Interviewer: What is the target?

Designer: Soj, a sporulation initiation inhibitor protein from Lactobacillaceae. The binder is a nanobody, numbered sequentially along its chain.

Interviewer: Here is the target: MVRVIALANQKGGVGKTTTALNIAAGLLKNGQKVLLIDLDPQSNATSGAGVDKKEINFDAYDVLISNRSVKSAILKRTDNFDILPSSPELAGAEIELTKKKNRQMILKRKIAQEKENYDFVIIDNPPALGLLSLNSLMAADSVLIPVQAEYFALEGLAQLKKTIDLVKEHGNLGLTIEGILMTMTTHTKISRQVVAEVEKHFPEETYSITIPRNVRLTEAPSFGQSIFDFAGFSSGARAYNKLVKEIISKDGTEESEPS

And the starting nanobody: QVQLQESGGGLVQAGGSLRLSCAASGSISSNYYMTWYRQAPGKQREWVATMFNPDNIMYASSVEGRFTLSRDNAKNTVYLQMNSLKPEDTAVYYCNLYEGLKSYWGQGTQVTVSS

In silico complex, binder last:
Amino acid sequence: MVRVIALANQKGGVGKTTTALNIAAGLLKNGQKVLLIDLDPQSNATSGAGVDKKEINFDAYDVLISNRSVKSAILKRTDNFDILPSSPELAGAEIELTKKKNRQMILKRKIAQEKENYDFVIIDNPPALGLLSLNSLMAADSVLIPVQAEYFALEGLAQLKKTIDLVKEHGNLGLTIEGILMTMTTHTKISRQVVAEVEKHFPEETYSITIPRNVRLTEAPSFGQSIFDFAGFSSGARAYNKLVKEIISKDGTEESEPS
Amino acid sequence: QVQLQESGGGLVQAGGSLRLSCAASGSISSNYYMTWYRQAPGKQREWVATMFNPDNIMYASSVEGRFTLSRDNAKNTVYLQMNSLKPEDTAVYYCNLYEGLKSYWGQGTQVTVSS
């Protein structure tokens, strides 16, 4: 069955969009059908997926605010990769959503039918907690949490964990943490200490895989390429390949235990 | 240390209104989550509403449209405006504040709605 994975954080610059794009690309390389939903008004996932603005007829704003169907707004990118693009108009959607009935449930309802056409739906949230992020969490099966390896990451992570717990308890009982992914790691003592501190507090949720600080990861979206195509032998490509394999392994390899 | 004090409870007739306050004392940032719970006699505690920020509030279906959360950051106080009250709303109401790694609870305030 389709898995809806939201990428969420409370701090910008943690590699969330890079992770969304490269998880999607890695899933595609493993034969999965993927819908990428860009909910960030900055549109970095849209741009990084190679979408030209002139291709966009309707976007996520139109789906959430103007009652357009997801089907009418998605763009085909390749045989197995589709995107619901973002636009700057989403910055205003936070206010407009406050006026809607069941304002946290809109994305969930809009994708309920269309998501069945995919193996994975990846949602790239804006970095701030708002109604766009809440819509994503209400629609998701799990949350993947990129955390930059710096010395104050734990406070933001704990706040996000509480948010996820409250959403789970009161609106989305099935919501789980897909994993905590340490990003932009370096060989410094501070980076290692932050990683260790997160692992200490969240041992079950924290991936052993980390994403190193790597300029190739930053450059690839400017060329509309995944890290696998842009720099396939880089440390970034190897790290995301391992991550994707773990995500796929969790998806179904344990659904029926062989006797 | 942060302490929470609920106030504004009391006896009210059905259809009436009350406004509950949850005031935080001590040093906190304005970056907190606030949740109201209620517990009727002989019943399990029930979630009422959560404010993640002033523009991002979840309500239980039993109170949506009748109850409204708001806050005054200058006073470190969250308000629960309760309108169109029903006897089913009778309960002790508890506030919970989450800020950083810490969770704080108030002692509760009684709301009684007579028919």
């Amino acid at each position: 069955m389709v898995r809806v994975i939201a990428l969420a954080n409370q701090k910008g610059g943690v590699g969330k969009t890079t992770t969304a794009l490269n998880i999607a690309a890695g899933l595609l390389k493993n034969g999965q059908k993927v819908l990428l939903i860009d909910l960030d008004p900055q549109s970095n996932a849209t741009s990084g997926a190679g979408v030209d603005k002139k291709e966009i007829n309707f976007d996520a704003y139109d789906v959430l605010i103007s009652n357009r169907s997801v089907k009418s707004a998605i763009l085909k990118r390749t045989d197995n990769f589709d995107i619901l693009p973002s636009s700057p108009e989403l910055a205003g959607a936070e206010i407009e959503l406050t006026k809607k009935k069941n304002r946290q449930m809109i994305l969930k309802r809009k994708i309920a039918q269309e998501k069945e056409n995919y193996d994975f739906v990846i949602i790239d949230n804006p970095p701030a907690l708002g109604l766009l992020s809440l819509n994503s969490l209400m629609a998701a099966d799990s949350v993947l949490i990129p955390v930059q390896a710096e010395y104050f990451a734990l406070e933001g992570l704990a706040q996000l964990k509480k948010t996820i717990d409250l959403v789970k308890e009161h609106g989305n009982l099935g919501l789980t943490i897909e994993g905590i992914l340490m990003t932009m790691t370096t060989h410094t003592k501070i980076s290692r200490q932050v990683v260790a501190e997160v692992e200490k507090h969240f041992p079950e949720e924290t991936y052993s895989i980390t994403i190193p600080r790597n300029v190739r990861l930053t450059e690839a979206p400017s060329f509309g390429q995944s890290i696998f195509d842009f720099a396939g032998f880089s440390s970034g490509a190897r790290a995301y390949n391992k991550l994707v394999k773990e995500i796929i392994s969790k998806d179904g390899t344990e659904e029926s235990e062989p006797s | 240390q942060v302490q929470l004090q609920e106030s504004g409870g009391g006896l009210v007739q059905a259809g009436g209104s009350l406004r509950l306050s949850c005031a935080a004392s001590g040093s906190i940032s304005s970056n907190y989550y606030m949740t109201w719970y209620r517990q009727a006699p002989g019943k399990q505690r029930e979630w009422v509403a959560t404010m993640f920020n002033p523009d991002n509030i979840m309500y239980a279906s039993s109170v949506e449209g009748r109850f409204t959360l708001s806050r005054d950051n200058a006073k470190n106080t969250v308000y629960l405006q309760m309108n169109s009250l029903k006897p089913e709303d009778t309960a002790v109401y508890y506030c919970n504040l989450y800020e950083g790694l810490k969770s704080y609870w108030g002692q509760g305030t009684q709301v009684t709605v007579s028919s």

Where is the site?

Designer: It is mostly helical, including target L134 and the stretch from L154 to H170, beside a loop holding L129 and G130. All structures and outcomes here come from computational prediction, and real binding may differ.

Interviewer: Each step mutates the reference, the best binder so far. What does N53S, written N53→S in CDR2, do together with E99→Q in CDR3?

Designer: N53→S/E99→Q is predicted to improve binding and becomes the reference. Position 53 gives up a hydrogen bond to the backbone of target L129, and 99 has no steady contact either way. Binder M58 and E64 gain packing on target Q104 and N102, respectively. Neither mutation can take the credit alone.

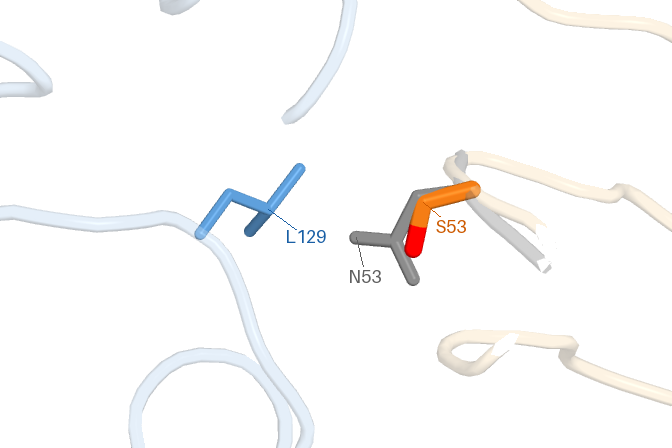
N53→S near target L129, with the old side chain gray, the new one orange and target residues blue. In every panel, a dashed line is a polar contact in that particular model; the description keeps to bonds found in a majority of the models.

Interviewer: What about Y98→S in CDR3?

Designer: Predicted affinity decreases sharply. The tyrosine rests against target K162, whereas the serine variant has no reliable docking arrangement. Serine is probably too small to cover lysine's hydrocarbon stem as a ring can.

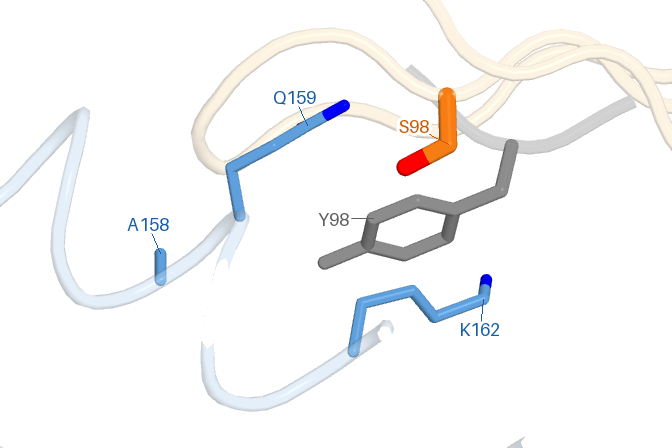
Y98→S with target A158, Q159 and K162.

Interviewer: And M58→N in CDR2?

Designer: It is predicted to be very harmful. Methionine lies against target Q104 and L134, and with asparagine the complex cannot be modelled confidently. A short, polar amide presumably substitutes poorly for a flexible, hydrophobic chain beside leucine.

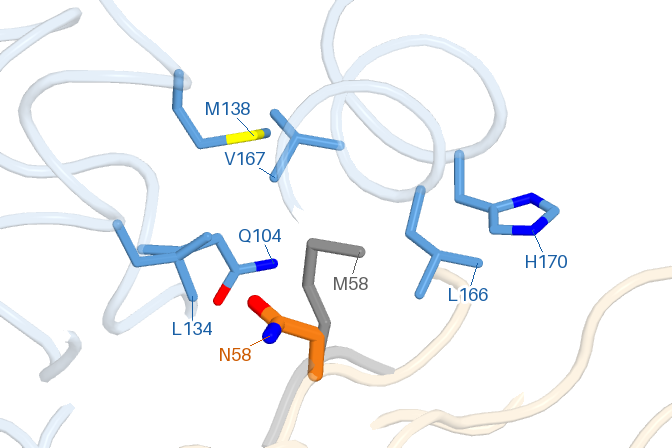
M58→N laid onto the earlier pose, with target Q104, L134 and H170.

Interviewer: How does Y98→L fare?

Designer: It is predicted to bind far worse. The ring against target K162 is gone, and the binder's placement becomes uncertain. Leucine is hydrophobic too, so that property alone seems insufficient.

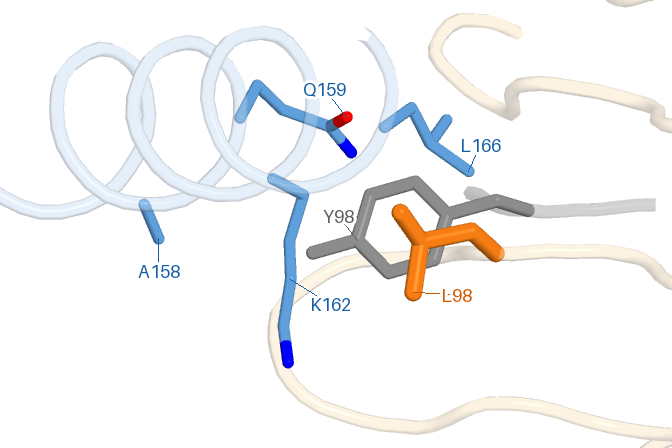
Y98→L with target A158, Q159, K162 and L166.

Interviewer: And Y98→R?

Designer: This is predicted to impair binding severely, with no dependable pose. Arginine replaces the ring and would bring a positive charge near target K162, which may add repulsion.

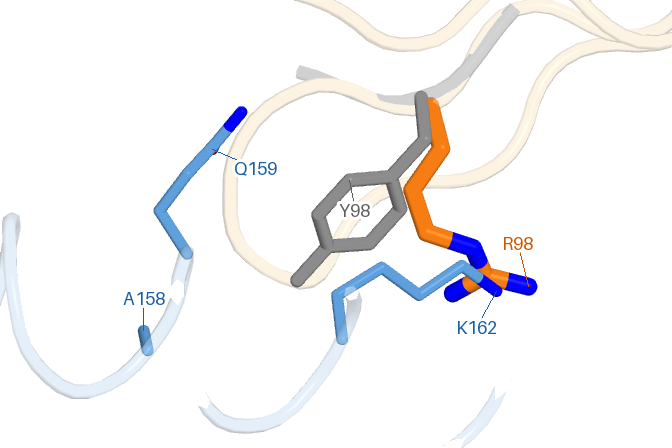
Y98→R laid onto the earlier pose, with target A158, Q159 and K162.

Interviewer: What happens with Y33→I in CDR1?

Designer: Predicted affinity increases greatly, making this the reference. Isoleucine keeps tyrosine's packing on target Q159 and K162 but drops its contact and hydrogen bond with T163. Binder N56 and I57 gain hydrogen bonds to target L129 and R103, while binder Y37 leaves target H170 and binder F52 leaves L129. The smaller side chain may let the nanobody settle differently.

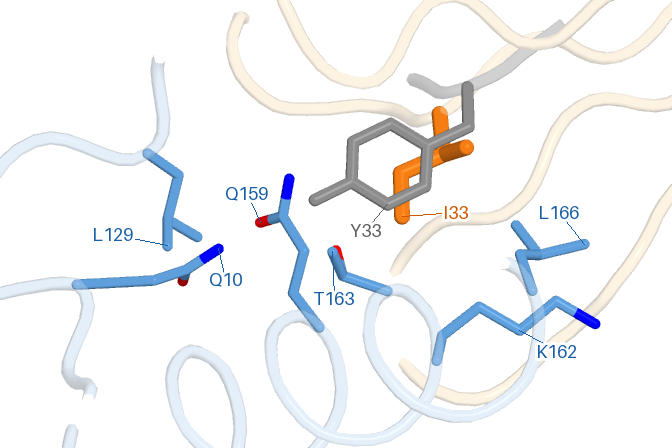
Y33→I with target Q159, K162 and T163.

Interviewer: What of F52→L/S53→G in CDR2?

Designer: The pair is predicted to bind much worse. Phenylalanine contacts target T163 and L166, but leucine keeps only T163, and glycine loses serine's faint touch on target L129. Binder I33 and M58 move against L166, apparently without making up for it.

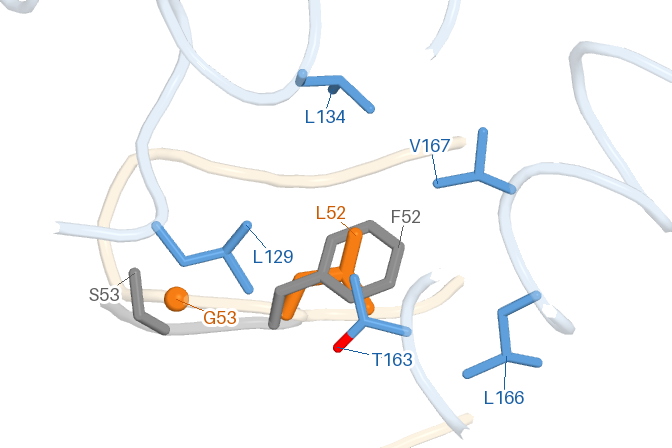
F52→L/S53→G with target L129, T163 and L166.

Interviewer: And F52→V?

Designer: Predicted affinity decreases steeply. Valine retains target T163 but seems too short to reach L166. Binder N56 also loses its hydrogen bond to the backbone of target G130.

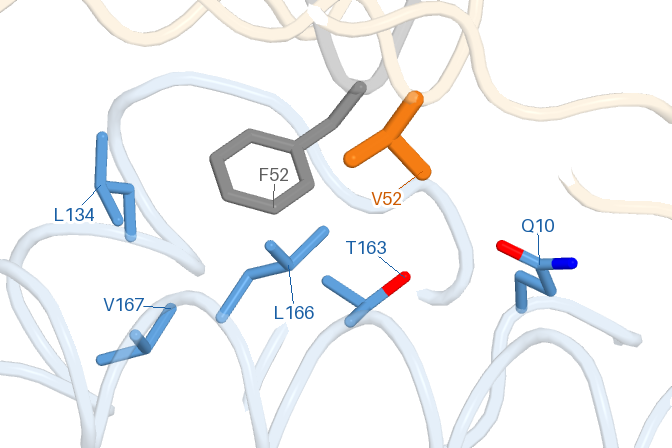
F52→V with target L134, T163, L166 and V167.

Interviewer: What does Y98→F do?

Designer: It is predicted to be harmless, with no real gain, so tyrosine stays. Phenylalanine still covers target K162 and adds A158, while binder N56 loses packing on target L129. The ring appears to matter more than the hydroxyl.

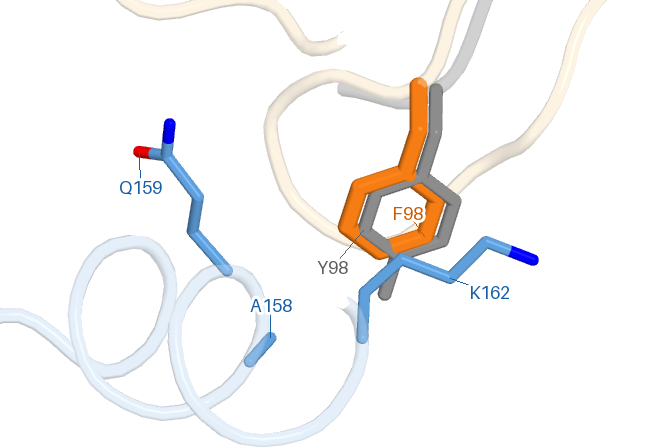
Y98→F with target A158, Q159 and K162.

Interviewer: How about F52→I/Y59→S in CDR2?

Designer: Together they are predicted to be very harmful. Isoleucine keeps target T163 and makes a backbone hydrogen bond to Q159, yet misses L166. Position 59 loses a marginal contact with target R103. Losing the ring at 52 is a plausible cause, though Y59→S may contribute.

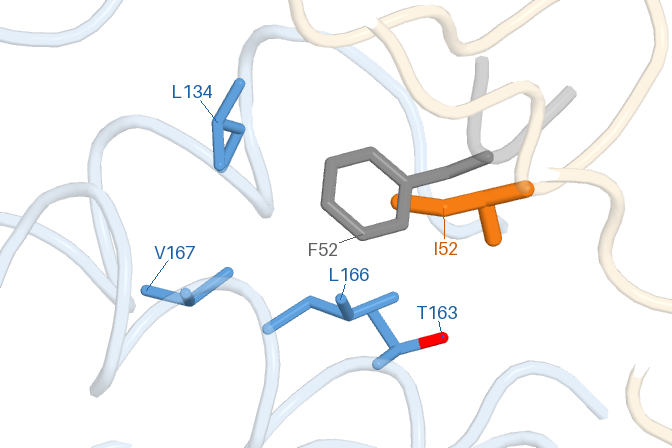
F52→I with target L134, T163, L166 and V167.

Interviewer: And S53→R?

Designer: The variant is predicted to bind worse. Serine only grazes target L129, whereas arginine packs against it and hydrogen-bonds to its backbone. However, binder N56 loses its packing there, so the bulky newcomer may be displacing a neighbor.

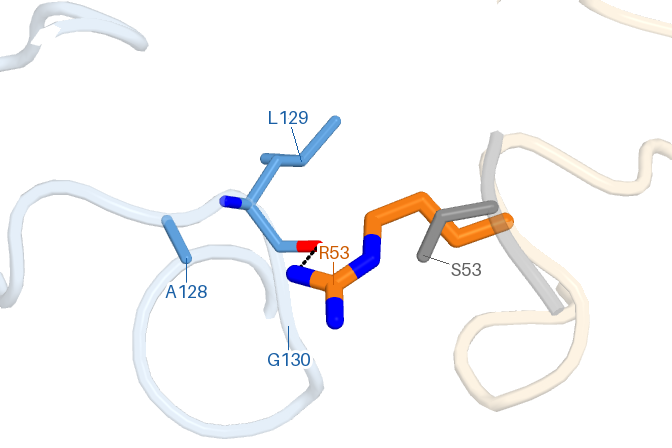
S53→R with target A128, L129 and G130.

Interviewer: What about D55→R in CDR2?

Designer: Predicted affinity is essentially unchanged, and aspartate stays. Both residues merely brush target L131, which probably explains why reversing the charge matters so little.

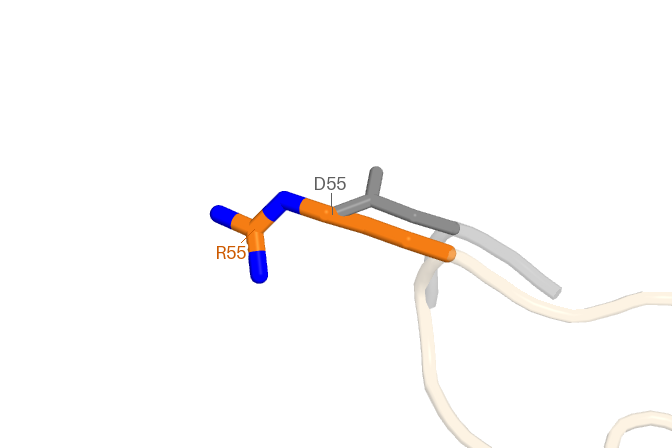
D55→R, with no target residue close enough to be drawn.

Interviewer: And F52→L alone?

Designer: It is predicted to impair binding. Leucine again holds target T163 and loses L166, which binder I33 and M58 take up. The drop is smaller than with F52→L/S53→G, suggesting that glycine adds its own cost, perhaps by loosening the loop.

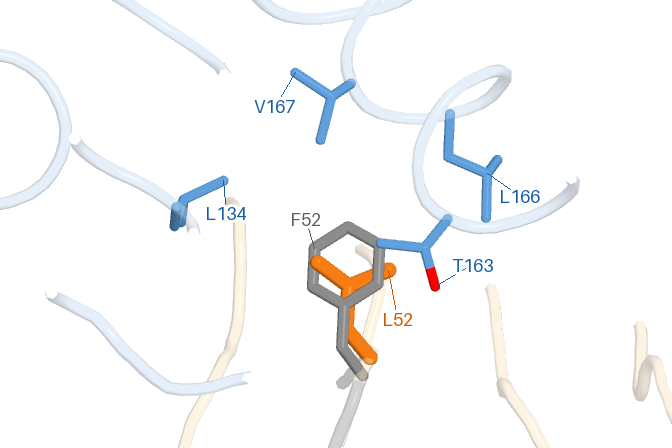
F52→L with target L134, T163, L166 and V167.

Interviewer: What does Y32→F/Y98→S do, across CDR1 and CDR3?

Designer: Predicted affinity decreases. Either ring at 32 hardly meets target Q159. Serine at 98 now contacts target K162, and binder G100 and L101 gain contacts with target Q159 and L154. The penalty is milder than for the earlier Y98→S, but both binder F32 and I33 are new since then, so the reason is unclear.

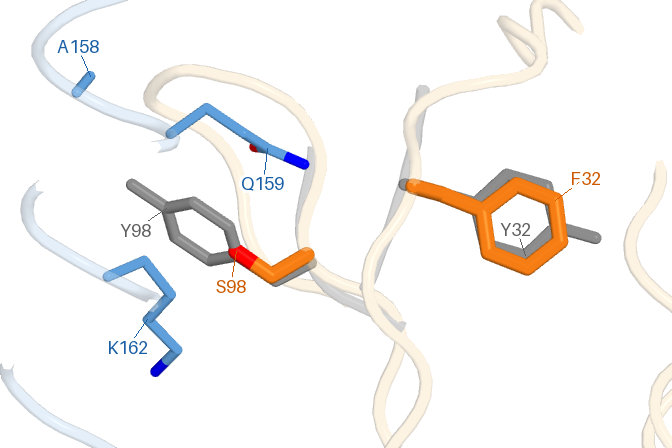
Y32→F/Y98→S with target A158, Q159 and K162.

Interviewer: How does N56→A in CDR2 fare?

Designer: It is predicted to be helpful and becomes the reference. Alanine gives up asparagine's hydrogen bonds to the backbone of target L129 and G130, yet still packs on both and on L134. Binder F52 gains L129 and L134, and binder D55 forms a backbone-to-backbone hydrogen bond with target L131, though binder I57 loses its bond to target R103. A small methyl group probably lets the loop fit closer against these leucines.

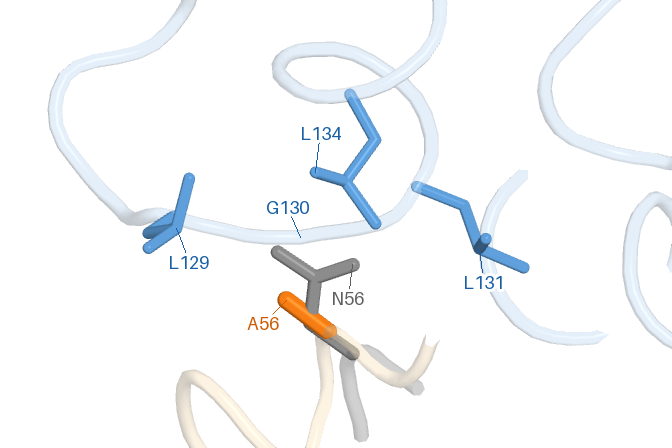
N56→A with target L129, G130, L131 and L134.

Interviewer: And D55→T/L101→F, in CDR2 and CDR3?

Designer: The pair is predicted to be harmless but no better, so the reference stands. Threonine loses the backbone bond to target L131, while phenylalanine keeps leucine's contacts with target L154 and A158 and adds H201 and F202. The effects may cancel, or both may be small.

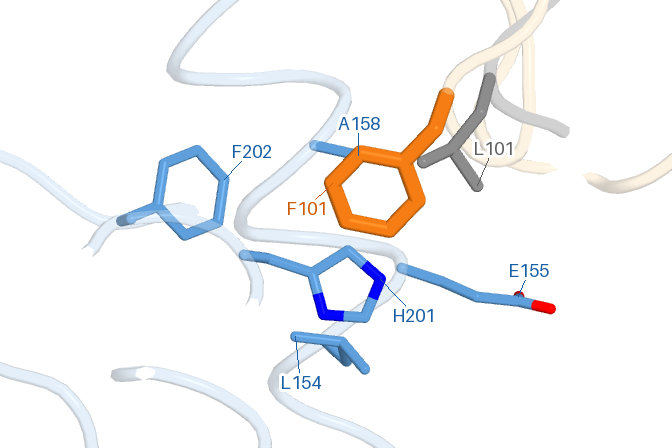
L101→F with target L154, A158, H201 and F202.

Interviewer: Which design is best overall?

Designer: The one carrying Y33→I/N53→S/N56→A/E99→Q, predicted to bind far better than the start, with a confidently modelled interface: QVQLQESGGGLVQAGGSLRLSCAASGSISSNYIMTWYRQAPGKQREWVATMFSPDAIMYASSVEGRFTLSRDNAKNTVYLQMNSLKPEDTAVYYCNLYQGLKSYWGQGTQVTVSS

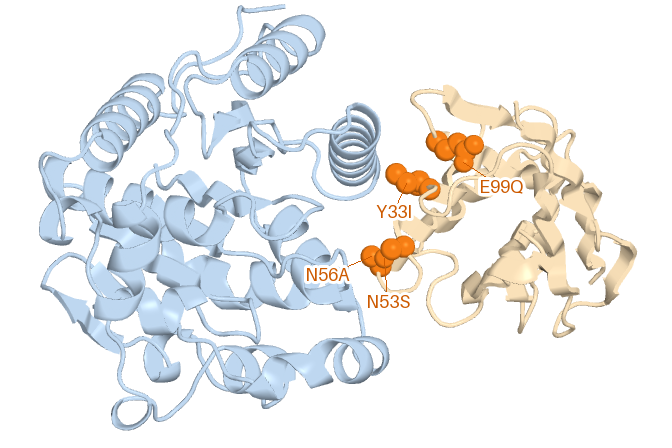
The final complex, with the target pale blue, the binder pale orange and side chains that differ from the start as orange spheres.

Interviewer: What does this target want from a binder?

Designer: The predictions favor aromatic rings at binder 52, against target L129, L134, T163, L166 and V167, and at binder 98, against target K162. They favor methionine over asparagine at binder 58, beside target L134 and H170. Compact side chains do well at other binder positions: isoleucine at 33, against target Q159 and K162, and alanine at 56 and serine at 53, along the target's L129 loop. Binder W47 and L101 add packing on the helices, while 55 appears tolerant.

The predictions argue against aliphatic replacements at binder 52, nonaromatic residues at 98, and arginine or probably glycine at 53. Overall, they favor a close hydrophobic fit, even at the cost of side-chain hydrogen bonds.